Engineer: The target is a DUF2442 domain-containing protein from Campylobacter.

Target sequence: MFCKITSVKALENYTLLIGFDDGKKFIYDILSLCEKFEVFRDLKTIKGLFKQVKIEPKGYALSWNSSIDISADEIYFGDTTKFVGG

Starting nanobody, numbered sequentially along its chain: QVQLVESGGGLVQAGGSLRLSCAASRRLDEGYAVAWFRQAPGKEREFVAKIRWNIGFTTYGDSVKGRFTISRDKGKNTVYLQMDSLKPEDTAVYYCAAGERRISSTHREIYEYWGQGTQVTVSS

This is the structural model for those sequences.
């Protein structure tokens, strides 16, 4: 199974809608990461940063800046990941 | 260049436990992740678990979630896989792999470094 991100949309309450190249879509909760890992806390504390999410080249990760990122497999198999279609 | 060496495989009864180790020949880059994969005879290599070297963020494949625990000891340059509640279906060669965290994937060709594998056999 190949795990490549093809779309991302920042939703309310630090939630992402993420599509993969197998046609599946997931809802992913970033808020729980902010509580567990300090590196993610900037997404809550820096105004506007959360919405600046980008898909890294080749679709293997999402990033907000050079320090804040999450990989395709961390989303796909994430504890807070919810399948929503595809 | 990094060499990865797996150890801790063996024969175990169903319901038992094993702990695998993956020792790196030098300190891994803080931006790296280390993953375990497994391959049973006649099957494709399957993602088992991954840990980010720097922050310790863990990810588990669905078939092992709740039974396996990945961890690392940065001082020993080693990643561990604690395997509990083992089933005959867990029988496979287990491989350690390392690569840059943003390129990590369930697809094995993305990782830069691979160990030679250690056999785990779970008897019924």
């Amino acid at each position: 199974m190949f795990c490549k991100i093809t779309s991302v949309k920042a939703l309310e309450n630090y939630t992402l809608l993420i599509g993969f190249d197998d046609g599946k879509k997931f809802i992913y909760d970033i808020l729980s990461l902010c509580e567990k890992f300090e590196v993610f806390r900037d997404l809550k504390t820096i105004k506007g940063l959360f919405k600046q999410v980008k898909i890294e080249p080749k679709g293997y990760a999402l990033s907000w800046n050079s320090s804040i990122d999450i990989s395709a497999d961390e989303i796909y198999f994430g504890d807070t990941t919810k399948f929503v279609g595809g | 260049q990094v060499q990865l060496v797996e150890s801790g495989g063996g024969l175990v009864q169903a319901g038992g436990s094993l702990r695998l180790s993956c020792a790196a020949s030098r300190r891994l880059d803080e931006g790296y992740a280390v993953a375990w994969f497994r391959q049973a005879p006649g099957k494709e290599r399957e993602f088992v678990a991954k840990i980010r070297w720097n922050i310790g963020f863990t990810t588990y494949g669905d078939s092992v979630k709740g039974r396996f625990t990945i961890s690392r000891d940065k001082g020993k340059n080693t990643v561990y896989l604690q395997m509990d509640s083992l089933k005959p279906e867990d029988t496979a060669v287990y491989y350690c792999a390392a690569g840059e965290r943003r390129i990590s994937s369930t697809h094995r060709e993305i990782y830069e470094y691979w160990g030679q594998g250690t056999q785990v056999t779970v008897s019924s």

Analyst: All structures and binding changes here are computed predictions, not measurements.

Engineer: The first variant is I55Y's position changed together with a CDR3 site: I55->Y + S104->G. The binder's I55, in CDR2, rests against target F37 and V39, while S104 grazes target S71 and D73. This would impair recognition. True?

Analyst: True, predicted recognition is greatly impaired, and the starting design remains the baseline. No reliable pose emerges. Tyrosine may be too bulky for that hydrophobic patch, or glycine may loosen the loop.

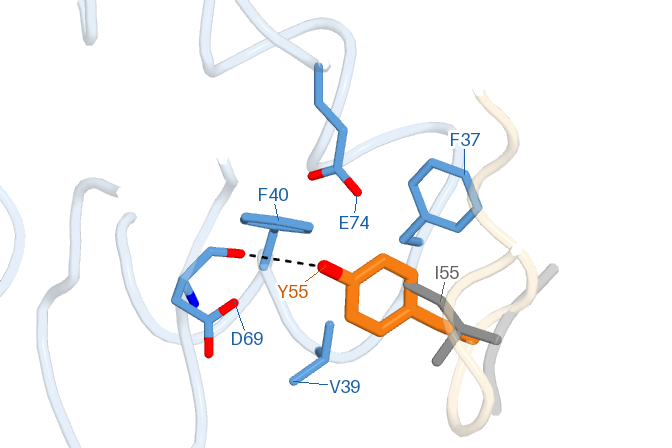
I55->Y near target F37, V39 and F40, with the old side chain gray, the new one orange and target residues blue. In every panel, a dashed line is a polar contact in that particular model; the text goes by what most predictions agree on, which may be fewer bonds.

Engineer: Is binding impaired by I55->L alone, at that same contact with target F37 and V39?

Analyst: Yes, predicted binding is badly impaired, with no dependable placement. Leucine is similarly hydrophobic but branches farther from the backbone, which suggests that shape matters here.

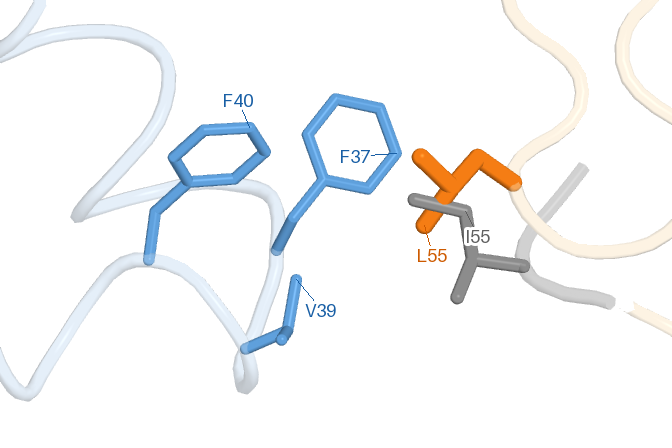
I55->L beside target F37, V39 and F40.

Engineer: Next to I55 in CDR2, F57 contacts target L33, F37, I70 and E74. Is I55->R + F57->Y a downgrade from the baseline?

Analyst: Yes, a large predicted downgrade, leaving the pose uncertain. A charge and a hydroxyl probably suit this mostly nonpolar surface poorly, though their effects cannot be separated.

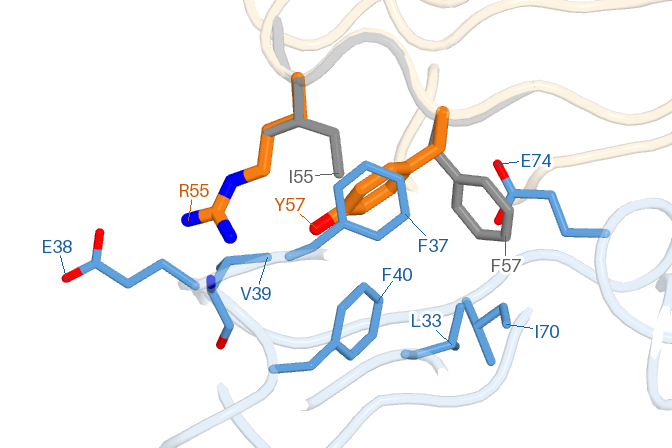
I55->R + F57->Y overlaid on the baseline pose, near target L33, F37, V39 and I70.

Engineer: R52 in CDR2 forms salt bridges with target D69 and E74 and hydrogen-bonds to the D69 backbone. Does R52->K reduce the binder's hold?

Analyst: Yes, the modelled hold is sharply reduced, and no convincing complex forms. Lysine keeps the charge, so arginine's broad guanidinium group is probably needed to reach several partners at once.

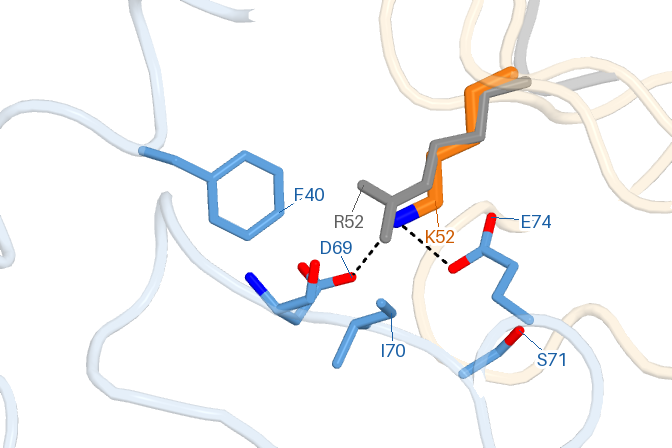
R52->K with target D69, S71 and E74.

Engineer: F57->S + I103->L changes the ring lying against target L33 and F37, plus a CDR3 contact with target Y60. Recognition would suffer. True?

Analyst: True, it is predicted to suffer severely, with no trustworthy pose. Losing the ring could leave hydrophobic surface uncovered, but this pair alone cannot assign the blame.

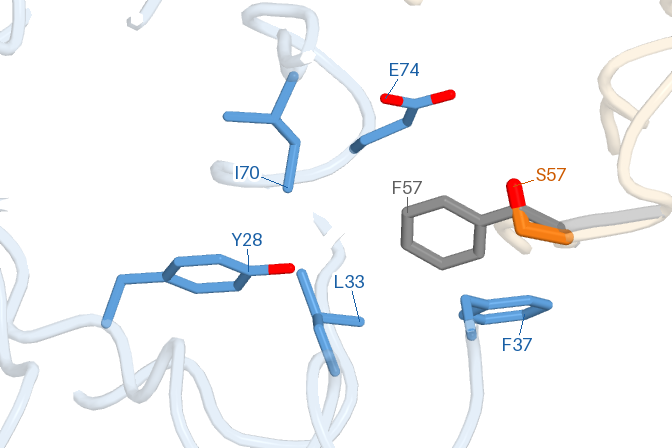
F57->S overlaid on the baseline pose, near target L33, F37 and I70.

Engineer: K50 in CDR2 hydrogen-bonds to target S71 and forms salt bridges with target D73 and E74. Is binding impaired by K50->L?

Analyst: Yes, heavily impaired in the prediction, and the binder's placement is unresolved. Leucine presumably leaves those neighbouring acids without a countercharge.

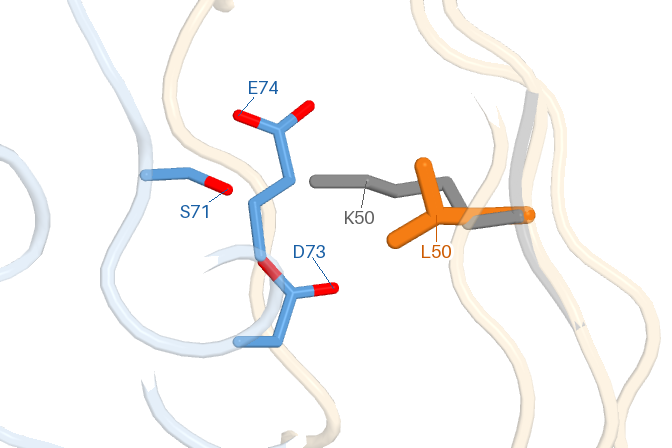
K50->L overlaid on the baseline pose, beside target S71, D73 and E74.

Engineer: Should F57->S by itself, at the contact with target L33, F37, I70 and E74, count as a downgrade?

Analyst: Yes, a steep computed downgrade, again without a credible pose. This edit is damaging even without I103->L, likely because small, polar serine cannot cover the surface that phenylalanine does.

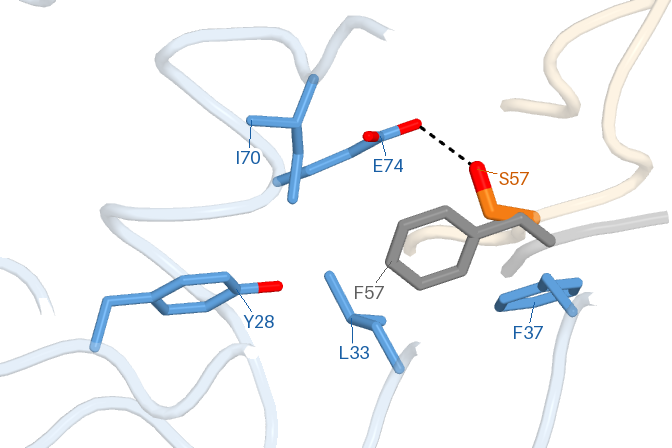
F57->S among target Y28, L33, F37, I70 and E74.

Engineer: Does R52->S, replacing the arginine that links target D69 and E74, weaken the hold?

Analyst: Yes, the expected hold is far weaker, with no clear docking arrangement. Serine is uncharged and probably too short to span the two acids.

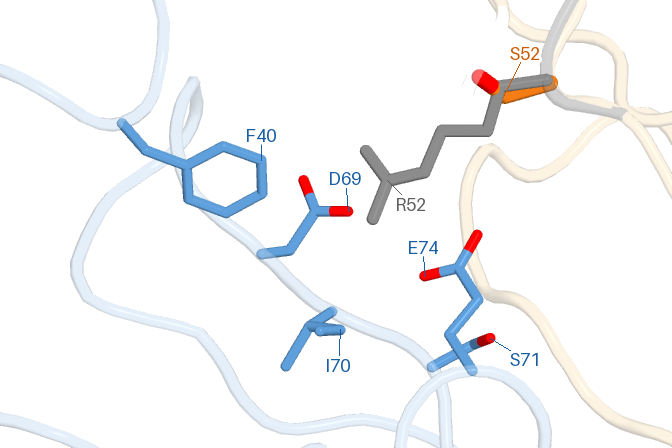
R52->S overlaid on the baseline pose, near target D69 and E74.

Engineer: R52->K + S104->M alters that same arginine and the serine that skims target S71 and D73. It would impair recognition. True?

Analyst: True, modelled recognition falls a long way, and no pose is dependable. R52->K does that alone, so methionine offers no evident rescue. The baseline is still the starting design.

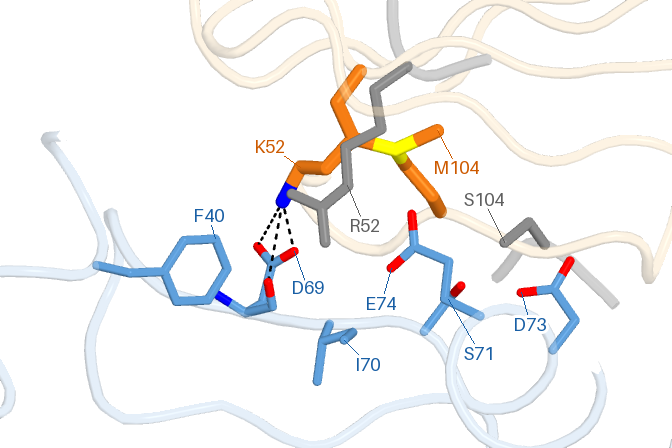
R52->K + S104->M with target D69, S71, D73 and E74.

Engineer: In CDR3, I103 leans on target Y60, and S105 just brushes target D73. Is binding impaired by I103->E + S105->A?

Analyst: Not at all; predicted binding is enhanced, and both edits enter the baseline. Binder E103 forms a salt bridge with target K58, while A105 now sits against target Y60. The pair seems to add a charge match while keeping a nonpolar contact on the ring, but neither edit can be credited alone.

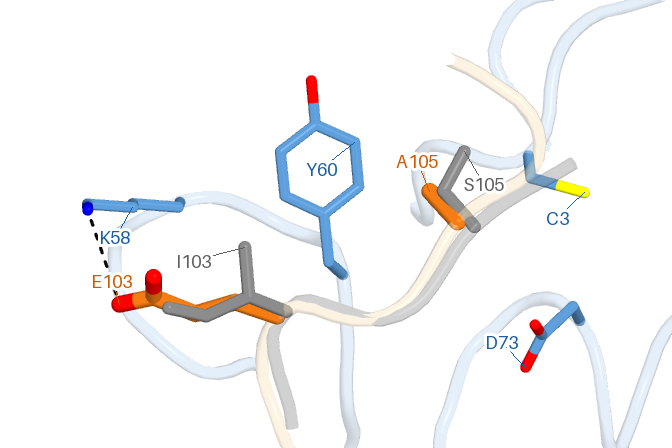
I103->E + S105->A near target K58, Y60 and D73.

Engineer: Binder K50 still engages target S71, D73 and E74. Is K50->Y a downgrade from this new baseline?

Analyst: Yes, a major predicted downgrade. Y50 touches and hydrogen-bonds to target E74, but lysine's salt bridges and its bond to S71 are gone. Binder F47 and T59 also lose their contacts with target F77 and E74, respectively. New contacts, including a salt bridge from binder R101 to target E74, apparently cannot replace a positive charge at position 50.

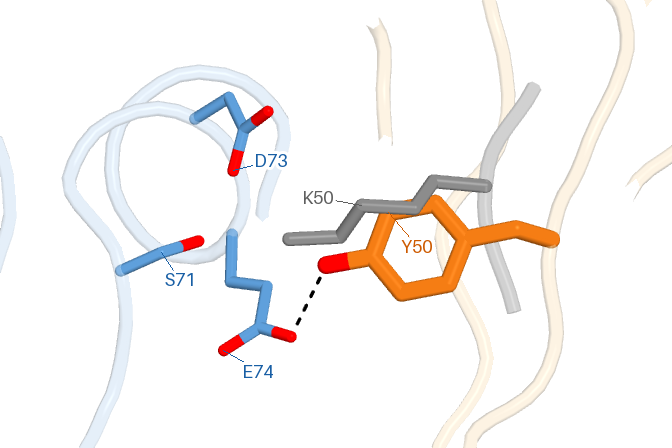
K50->Y beside target S71, D73 and E74.

Engineer: K50->S + T59->Y changes that lysine and a CDR2 threonine resting on target E74. Does it reduce the hold?

Analyst: Yes, the computed hold drops greatly, with no reliable pose. Losing the charge is a plausible cause, as with the other K50 edits, while tyrosine's own effect is unknown.

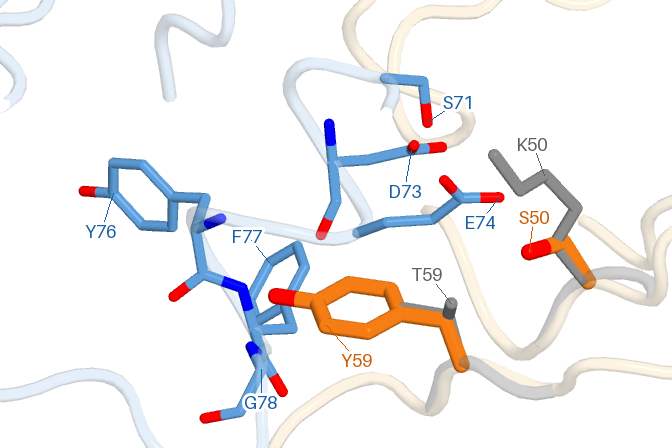
K50->S + T59->Y overlaid on the baseline pose, near target D73, E74 and F77.

Engineer: K50->Y + S104->Q replaces two residues that meet target S71 and D73, the serine only faintly. Recognition would be impaired. True?

Analyst: True, severely so in the prediction. Y50 again hydrogen-bonds to target E74, and Q104 lies against target Y60. That added contact does not appear to make up for lysine's salt bridges.

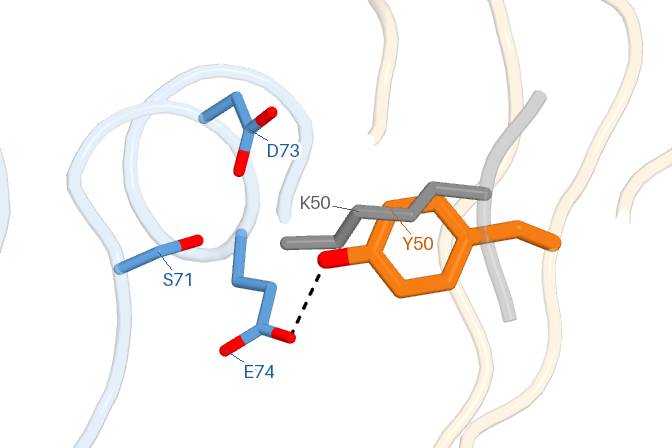
K50->Y with target S71, D73 and E74.

Engineer: Binder R52 and T59 both contact target E74, and R52 also pairs with target D69. Is binding impaired by R52->S + T59->N?

Analyst: Yes, expected binding is much poorer, and the pose is undetermined. R52->S is damaging alone in the starting design, so the missing arginine is the likelier cause.

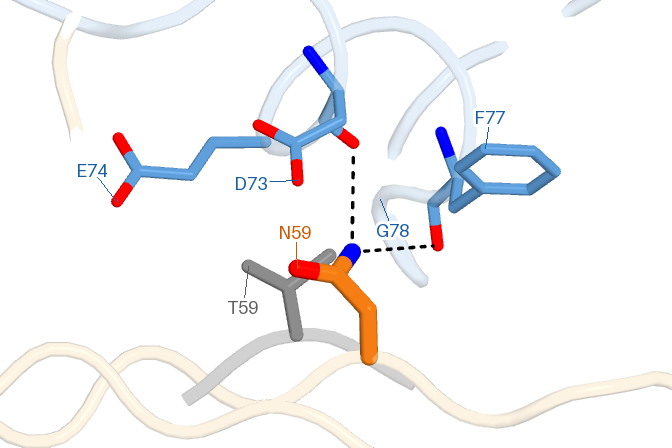
T59->N near target D73, E74 and F77.

Engineer: Would R52->Y, at the same site between target D69 and E74, be a downgrade?

Analyst: Yes, a large modelled downgrade, with no convincing placement. Since lysine, serine and tyrosine all fall short, the site probably needs arginine's combination of charge, reach and hydrogen bonding. The baseline stays as it is.

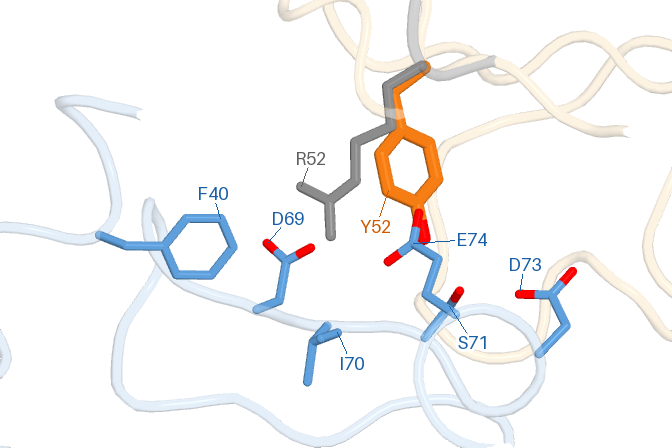
R52->Y overlaid on the baseline pose, near target F40, D69 and E74.

Engineer: In the baseline, T106 of CDR3 sits against target C3. Does T106->F reduce the hold?

Analyst: No, the predicted hold becomes firmer, and the edit joins the baseline. F106 lies against target D73, Y76 and F77. The larger ring probably buries more nonpolar surface by meeting the aromatic side chains of that helix.

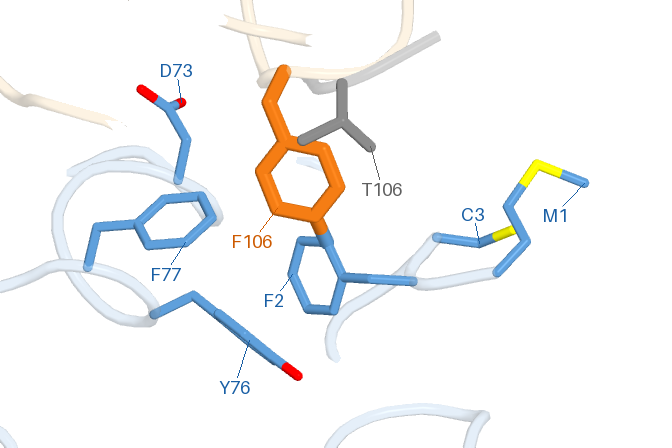
T106->F with target C3, D73, Y76 and F77.

Engineer: I55->V + F106->T changes the contact with target F37 and V39 and the ring against target Y76 and F77. It would impair recognition. True?

Analyst: True, computed recognition is far worse, so neither edit is kept. V55 scarcely reaches target F37 and V39, while T106 touches target F2 and hydrogen-bonds to the backbone of target M1. Both hydrophobic patches seem to lose coverage, though each edit's share is unclear.

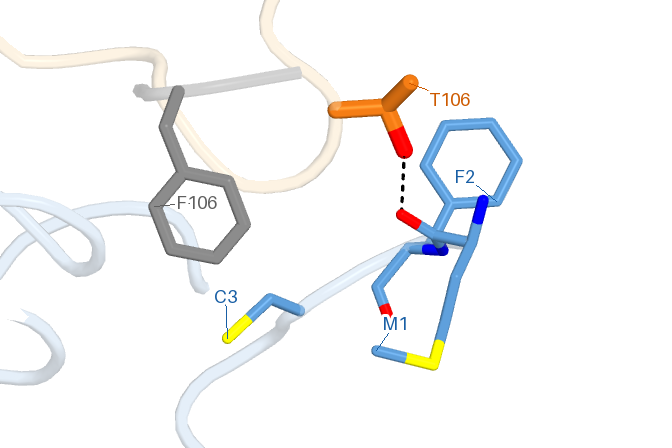
F106->T near target M1, F2 and C3, with the baseline binder overlaid on the variant's pose.

Engineer: Which design is best overall?

Analyst: The one carrying I103->E + S105->A + T106->F. Its predicted binding is far better than the starting design's, and its interface is modelled with confidence.

Final sequence: QVQLVESGGGLVQAGGSLRLSCAASRRLDEGYAVAWFRQAPGKEREFVAKIRWNIGFTTYGDSVKGRFTISRDKGKNTVYLQMDSLKPEDTAVYYCAAGERRESAFHREIYEYWGQGTQVTVSS

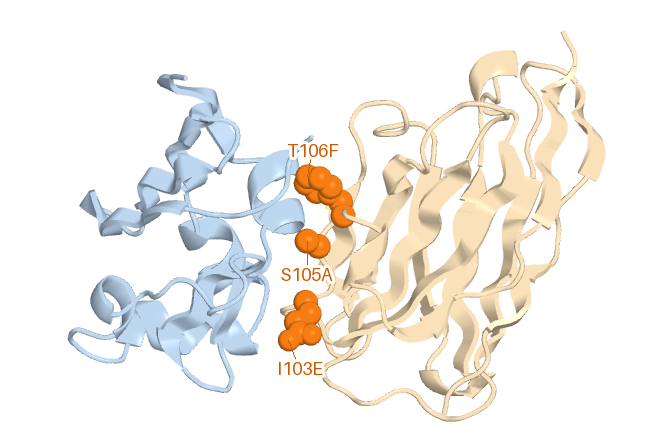
The final complex, with the target pale blue, the binder pale orange and side chains that differ from the start as orange spheres.

Engineer: What does this target want from a binder?

Analyst: The predictions favor positive side chains facing the target's acidic D69, D73 and E74, specifically binder K50 and R52. Beside them, they favor closely fitting hydrophobic residues: I55 against target F37 and V39, and F57 against target L33 and F37. Binder R101 and R102 also pair with target acids, although no variant tests them.

The predicted gains lie in CDR3: an acidic residue at 103 for target K58, together with alanine at 105 against target Y60, and an aromatic ring at 106 for target Y76 and F77. The predictions argue against removing the charge at 50 or 52 or trading the ring at 57 for a small polar group. Even the conservative R52->K and I55->L fare badly, suggesting that these CDR2 positions need a matching shape as well as matching chemistry.